Researcher: The target is a ThiS family protein from Syntrophus: MSIKLLLVDRLSHLTKGKTMFEVSGKTLGECLNALVNRAPGLKQTLFDKSGSQLQDNILVMVNKKDAGAEGLEKTLTDEDVIYVAMMSQH

The starting nanobody, numbered sequentially along its chain, is: EVQLVESGGGLVQPGGSLRLSCAASGGTSSSYIRGWFRQAPGKEREFVAAIDLRNGATAYADSVKGRFTISADNSKNTAYLQMNSLKPEDTAVYYCAKGVQGGAGDWGQGTLVTVSS

Here is the predicted structure of the unmutated complex.
């Protein structure tokens, strides 16, 4: 199962301008790990030193209107699109 | 669960401005992220902007930086998208969404923005 993942805002600068990835996973966390495996330069930007939590300024959204609070354990389907952005104040 | 309602779309000339609203009602939400997406005819839905209601942090798609501003009024449970210097390529149905590290639910009807002379 392949899920589209889009890097938005300044994150695409860390992937030499590549904005779209197709990743495998049953959960959001698995998809983000697959992204990092393909683009290792993103690891320290997206995850804390432990590798188990996202950095506080990283936004992840799925293309559903109301996601609830499932976080990284959220299950996904191949109709879902993941958006990853680095938030900034100003 | 909270309901999000988009409003403020309309017809404007190129170079014009509109402000979209995303009002929240009917409950509490575990998500402090509000986002805007848009879908133009024949194109895939794309991210436009997001704001974290807790600290005001924002993110924007490259195509709208410098022209669009997302903001929020927590006392009214409403997020806004101020769209300036509108171009014909901004024509789309605009959707607001909640997001945390898990994304949003099914899309609603949205609000139509048409930029045409």
């Amino acid at each position: 199962m392949s899920i589209k993942l889009l890097l938005v805002d300044r994150l695409s600068h860390l992937t030499k301008g590549k904005t779209m990835f197709e990743v495998s996973g049953k959960t959001l966390g698995e998809c983000l790990n697959a992204l990092v495996n393909r683009a290792p330069g993103l690891k320290q930007t997206l995850f804390d030193k432990s590798g188990s939590q996202l950095q506080d300024n990283i936004l992840v959204m799925v293309n559903k209107k109301d996601a609830g609070a499932e976080g990284l354990e959220k299950t996904l389907t191949d109709e879902d699109v993941i958006y990853v952005a680095m938030m900034s104040q100003h | 669960e909270v309901q999000l309602v988009e409003s403020g779309g309309g017809l404007v000339q190129p170079g014009g401005s509109l402000r979209l609203s995303c009002a929240a009602s009917g409950g509490t939400s575990s998500s402090y992220i509000r986002g805007w997406f848009r879908q133009a005819p024949g194109k895939e839905r794309e991210f436009v902007a997001a704001i974290d209601l807790r600290n005001g942090a924002t993110a924007y798609a490259d195509s709208v930086k410098g022209r669009f501003t997302i903001s929020a009024d927590n006392s009214k449970n409403t997020a806004y998208l101020q769209m300036n210097s509108l171009k014909p390529e901004d024509t789309a149905v605009y959707y607001c969404a909640k997001g945390v590290q898990g994304g949003a639910g099914d899309w609603g009807q949205g609000t139509l923005v048409t930029v045409s002379s």

Modeller: All structures and outcomes here come from computational predictions of the interface, not from measurement.

Researcher: Can I order the binder with Ala57Gly/Gly102Val/Ala104Ser without worrying about losing binding?

Modeller: No, predicted binding drops. In the parent, meaning the best design so far, Ala57 in CDR2 rests on target Met87. In CDR3, Ala104 rests on target Asp66 and Gly102 grazes target Leu28. The variant has no reliable pose, so no single mutation can be blamed.

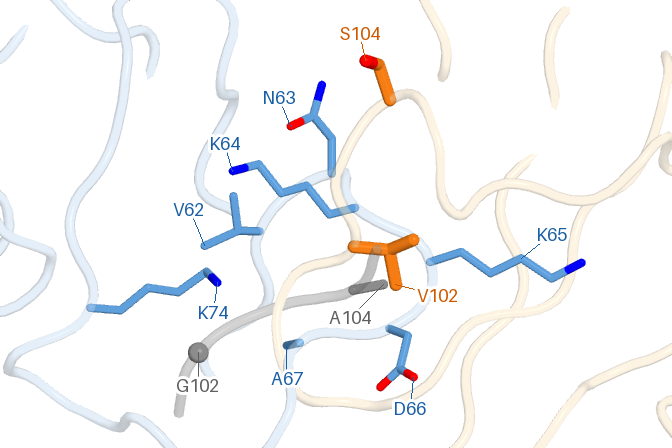
Ala104Ser and Gly102Val overlaid on the parent's pose near target Asp66 and Lys74, with old side chains gray, new ones orange and target residues blue. Here and below, any dashes link polar atoms that lie close in one sampled model; the discussion ignores those that don't recur across predictions.

Researcher: Verdict on Ala59Ile/Gly102Asn/Gly105Asn?

Modeller: Detrimental to predicted binding. Ala59 in CDR2 sits against target Met87, while Gly105 in CDR3 only brushes target Lys64. Every mutation adds bulk, but without a dependable pose, crowding is only a guess.

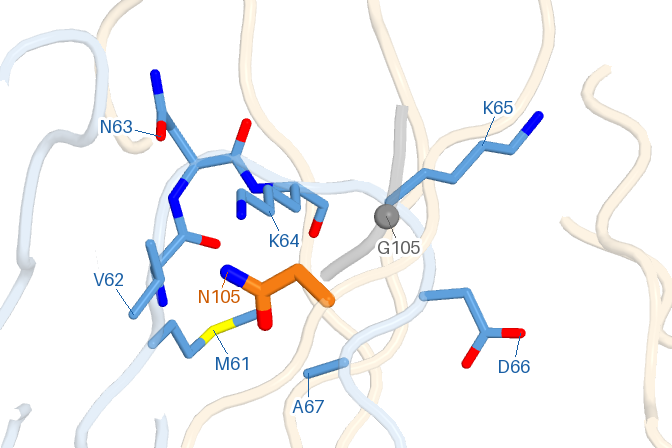
Gly105Asn overlaid on the parent's pose near target Val62 and Lys64.

Researcher: Does Ala97Glu/Lys98Leu/Ala104Arg increase binding, decrease it or leave it unchanged?

Modeller: It decreases predicted binding. CDR3's Ala97 and Lys98 hardly reach target Met61. Arginine at 104 could in principle pair with target Asp66, but no credible pose emerges. The starting design remains the parent.

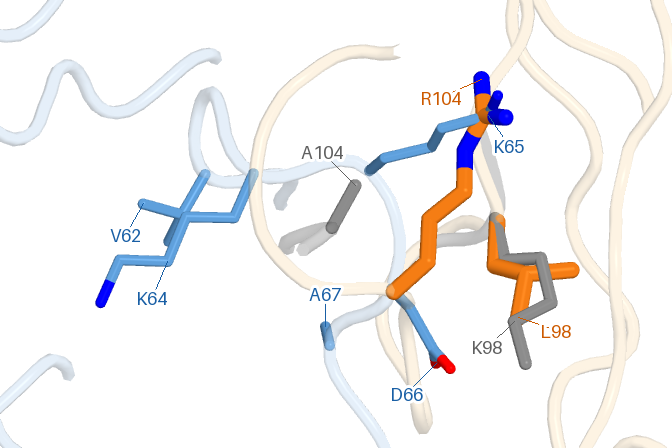
Ala104Arg and Lys98Leu overlaid on the parent's pose near target Val62 and Asp66.

Researcher: True or false: with Ala57Arg/Gly105Ala, the binder no longer binds as well as the parent.

Modeller: False; it is predicted to bind better, and becomes the parent. Where Ala57 lay on target Met87, Arg57 forms a salt bridge with target Asp56 and packs against Ser88. Ala105 gains a backbone hydrogen bond with target Val62, and binder Gln101 now bonds to the backbone of target Gln55 and Ile58. These gains seem to outweigh lost packing by binder Ile33 and Phe37, though the mutations share the credit.

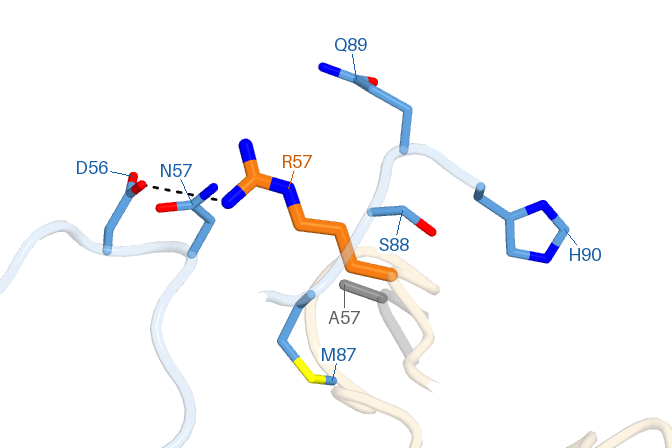
Ala57Arg with target Asp56, Met87 and Ser88.

Researcher: Does Ala59Met retain, exceed or fall short of the parent's binding?

Modeller: It falls far short in the prediction. Methionine reaches beyond target Met87 to Leu59 and Ala85, yet binder Gly103 loses its backbone hydrogen bond with target Val62. I infer that bulk here shifts the binder and disturbs CDR3, costing more than the extra packing returns.

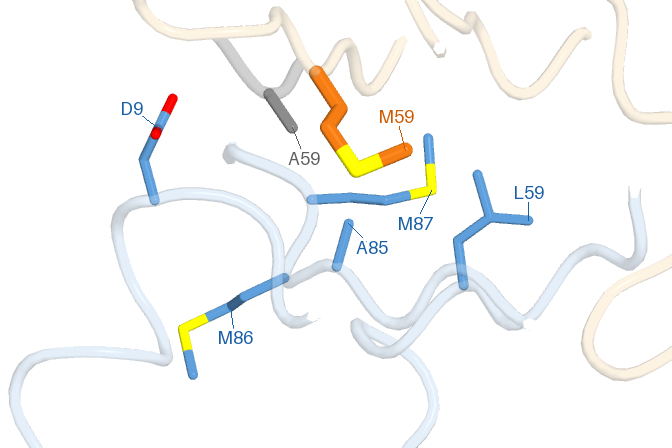
Ala59Met with target Leu59, Ala85 and Met87.

Researcher: True or false: Ala50Met/Ala59Met/Ala104Met strengthens binding.

Modeller: False; predicted binding gets much weaker, with no trustworthy pose. CDR2's Ala50 and Ala59 both lie against target Met87, where long side chains may not fit. Ala104 only skims the target. Ala59Met was costly alone, so the other mutations' effects are unknown.

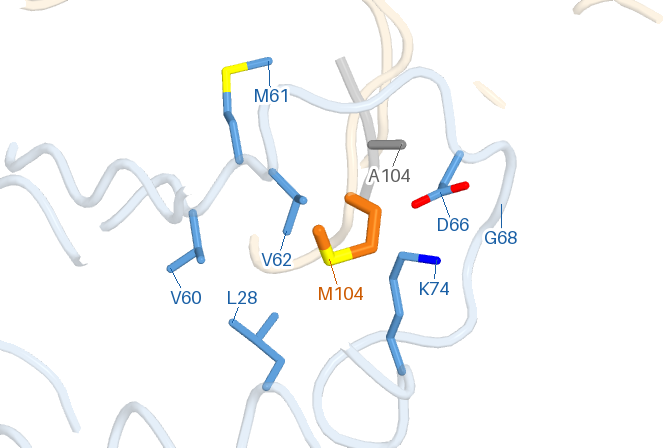
Ala104Met with target Val62, Asp66 and Lys74.

Researcher: Can I order Asp52Ser/Ala104Gly without risking binding?

Modeller: No, binding is expected to drop. Position 52 in CDR2 grazes target Met87 before and after, and 104 trades a faint contact with target Asp66 for one with Glu70. These contacts don't explain the loss.

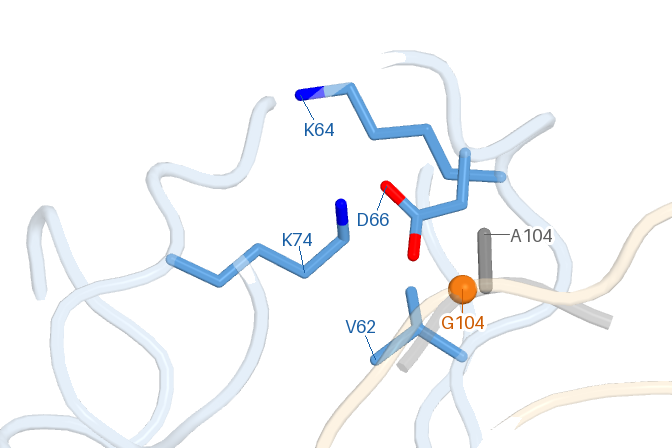
Ala104Gly with target Val62, Lys64 and Asp66.

Researcher: Verdict on Asp52Ser/Gly103Ala?

Modeller: Detrimental, as modelled. Ser52 still hardly meets target Met87. In CDR3, Ala103 leans on target Glu70 but gives up glycine's backbone hydrogen bond with target Val62. Glycine allows backbone angles that alanine disfavors, which may matter here, although Asp52Ser could contribute.

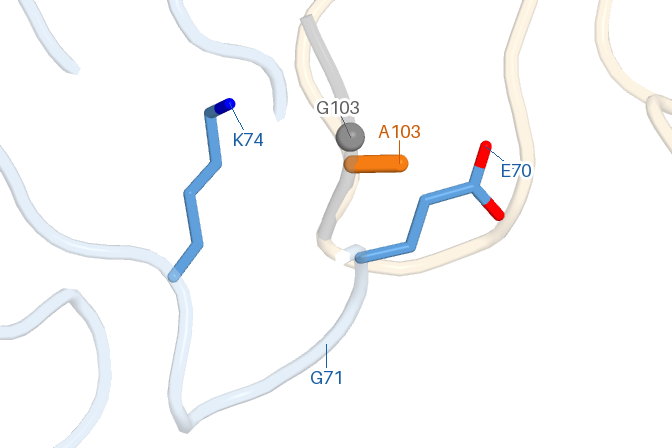
Gly103Ala with target Glu70, Gly71 and Lys74.

Researcher: How would you classify binding with Ala59Tyr/Gly102Leu: increased, decreased or unchanged?

Modeller: Sharply decreased in the prediction, with no reliable pose. The parent's Gly102 makes backbone hydrogen bonds with target Val60 and Gly71. Tyrosine again puts bulk where Ala59 meets target Met87, so leucine's part is unclear.

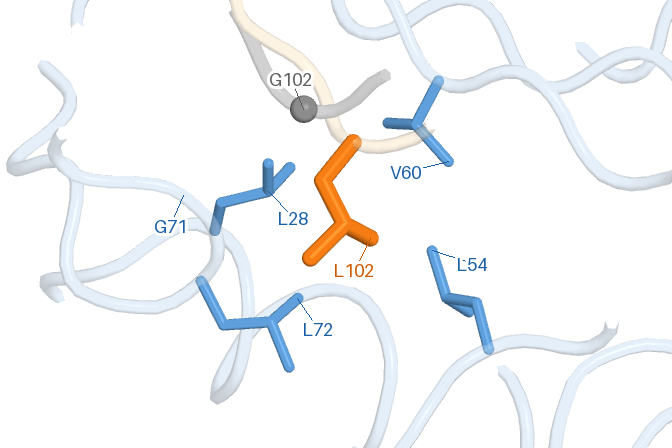
Gly102Leu with target Leu28, Leu54, Val60 and Gly71.

Researcher: True or false: with Asp52Asn/Gly103Ala, the binder no longer matches the parent.

Modeller: True, it is predicted to bind less well. Asn52 sits more closely against target Met87, but Ala103 again loses the backbone bond to target Val62. That repetition points toward a need for glycine, without isolating it.

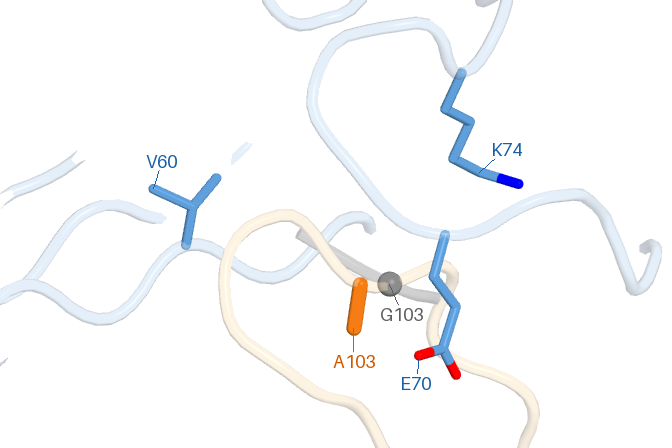
Gly103Ala with target Val60, Glu70 and Lys74.

Researcher: Does Gly102Val retain, exceed or fall short of the parent's binding?

Modeller: It exceeds it in the prediction and is carried forward. Valine adds packing against target Leu28, Leu54, Val60 and Gly71. It keeps the backbone bond to Gly71, while binder Gln101 takes over the one to Val60. A compact hydrophobic side chain apparently fills space that glycine left empty. The first step included this mutation too, but with other changes and a different parent.

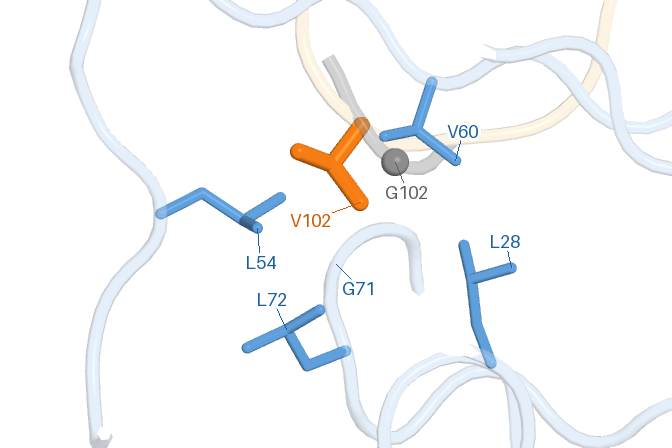
Gly102Val with target Leu28, Leu54, Val60 and Gly71.

Researcher: True or false: Arg57Leu/Gln101Arg strengthens binding.

Modeller: True, predicted binding improves, giving a new parent. Leu57 gives up the salt bridge to target Asp56 and lies against target Ser88 and Gln89. Arg101 keeps glutamine's hydrogen bonds to the backbone of target Gln55, Ile58 and Val60, and adds packing on Asp56 and Ile58. Binder Tyr60 also settles against target His90. The salt bridge appears dispensable, but neither mutation can claim the gain alone.

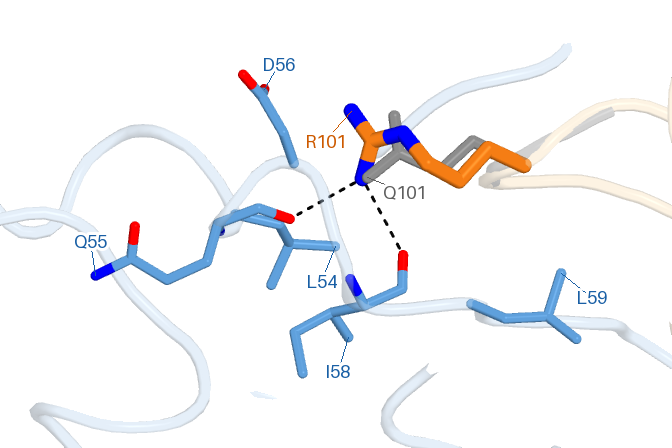
Gln101Arg with target Gln55, Asp56 and Ile58.

Researcher: Can I order Arg101Asn/Val102Met without worrying about binding?

Modeller: No, predicted binding falls steeply. The shorter Asn101 keeps the backbone bond to target Val60 but loses arginine's contacts with target Gln55, Asp56 and Ile58. Met102 reaches target Leu28 and Leu72, yet loses the backbone bond to Gly71. Added hydrophobic contact seems a poor trade for those hydrogen bonds.

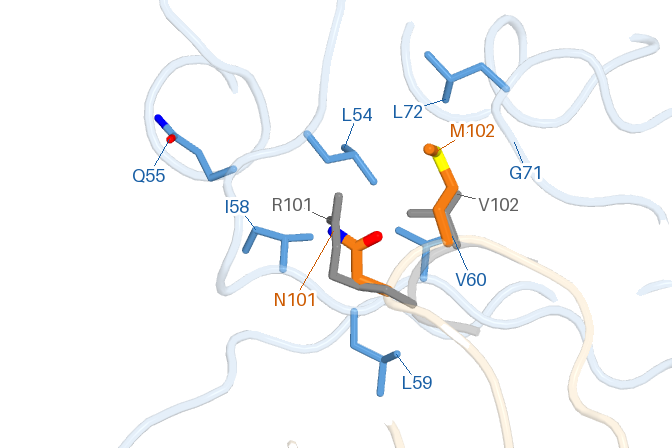
Arg101Asn and Val102Met with target Gln55, Ile58, Gly71 and Leu72.

Researcher: Verdict on Leu57Pro/Val100Phe?

Modeller: Detrimental to modelled binding. Pro57 keeps contact with target Gln89 but not Ser88, and neighboring binder Thr58 loses hydrogen bonds to target Ser88 and His90. Proline's rigid ring may distort CDR2. In CDR3, Phe100 rests on target Glu70 as valine did, so its effect is unclear.

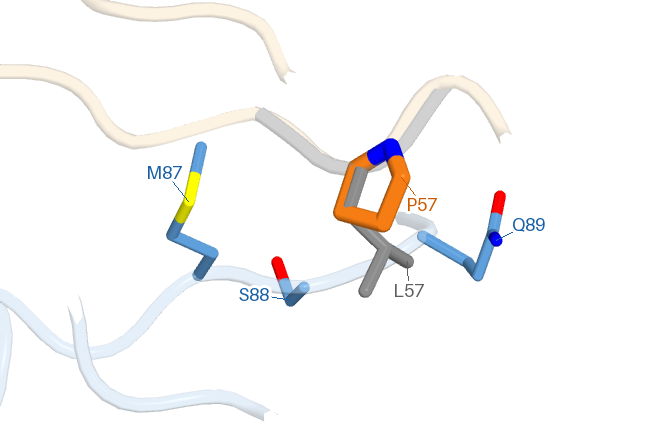
Leu57Pro with target Met87, Ser88 and Gln89.

Researcher: Is binding increased, decreased or unchanged with Arg101Phe/Ala104Arg?

Modeller: Greatly decreased in the prediction, with no dependable pose. A phenylalanine side chain cannot donate Arg101's hydrogen bonds to target Gln55 and Ile58. Arginine also adds bulk where Ala104's backbone bonds to target Glu70. Either could be responsible.

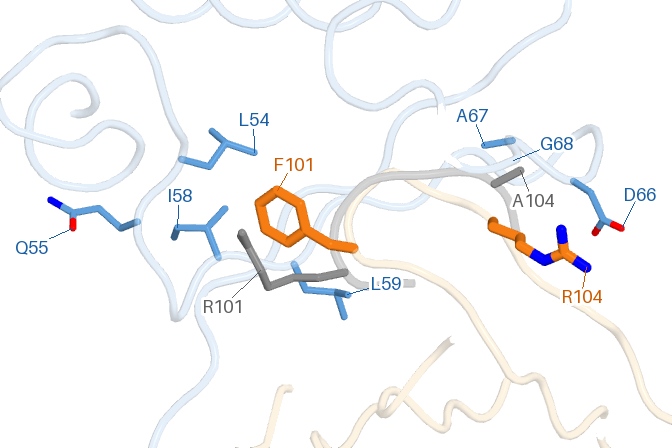
Arg101Phe and Ala104Arg with target Gln55, Ile58 and Asp66.

Researcher: True or false: with Ser31Glu/Val100Glu/Ala104Gly, the binder no longer binds as well as the parent.

Modeller: False; predicted binding is better, and these mutations are kept. Ser31 in CDR1 had no steady contact, whereas Glu31 forms a salt bridge with target Lys65. Glu100 still packs on target Glu70 despite the like charge, and Gly104 keeps the backbone bond to it. Binder Trp107 gains a hydrogen bond to target Asn63's backbone. The salt bridge is a plausible cause, but it is not isolated.

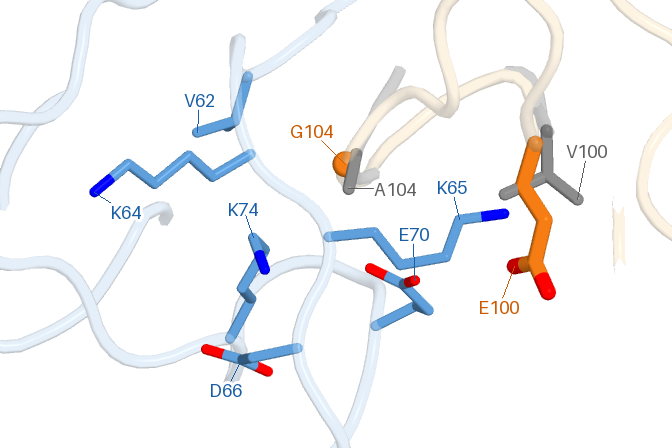
Ala104Gly and Val100Glu with target Lys65, Glu70 and Lys74.

Researcher: Which design is best overall?

Modeller: That last one, carrying Ser31Glu/Ala57Leu/Val100Glu/Gln101Arg/Gly102Val/Ala104Gly/Gly105Ala. It has a confidently modelled interface and is predicted to bind far better than the start.

Its sequence is: EVQLVESGGGLVQPGGSLRLSCAASGGTSSEYIRGWFRQAPGKEREFVAAIDLRNGLTAYADSVKGRFTISADNSKNTAYLQMNSLKPEDTAVYYCAKGERVGGADWGQGTLVTVSS

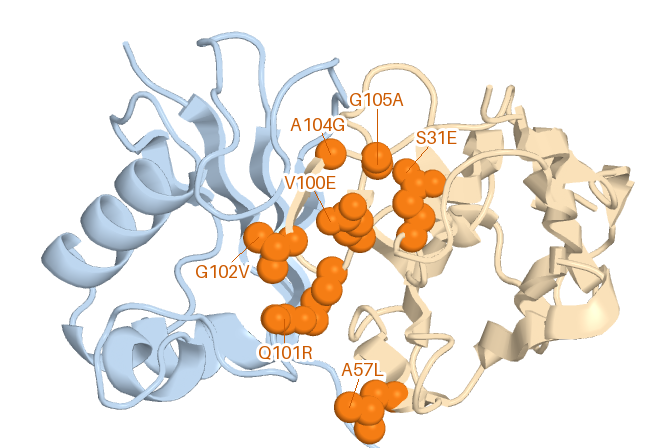
The whole final complex, with the target pale blue, the binder pale orange and side chains that differ from the start as orange spheres.

Researcher: What does this target want from a binder?

Modeller: The predictions favor a CDR3 whose backbone pairs with the target strand from Val60 to Val62. That goes with a long hydrogen-bond donor at binder position 101, a compact hydrophobe at 102 facing target Leu54, glycine at 103, and small residues at 104 and 105.

Around that core, they favor acidic binder residues at 31 and 106 beside target Lys65, and at 44 beside target Lys4. Binder Ile33 and Phe37 cover target Met61. In CDR2, Leu57 and Thr58 follow the target's tail around Ser88, while a small Ala59 meets target Met87.

The clearest thing to avoid is bulk at binder position 59. Proline at 57, short or aromatic residues at 101, longer ones at 102, alanine at 103 and large ones at 104 also look unfavorable, though each appears only in combination. Across these predictions, extra packing tends to help when the backbone hydrogen bonding survives.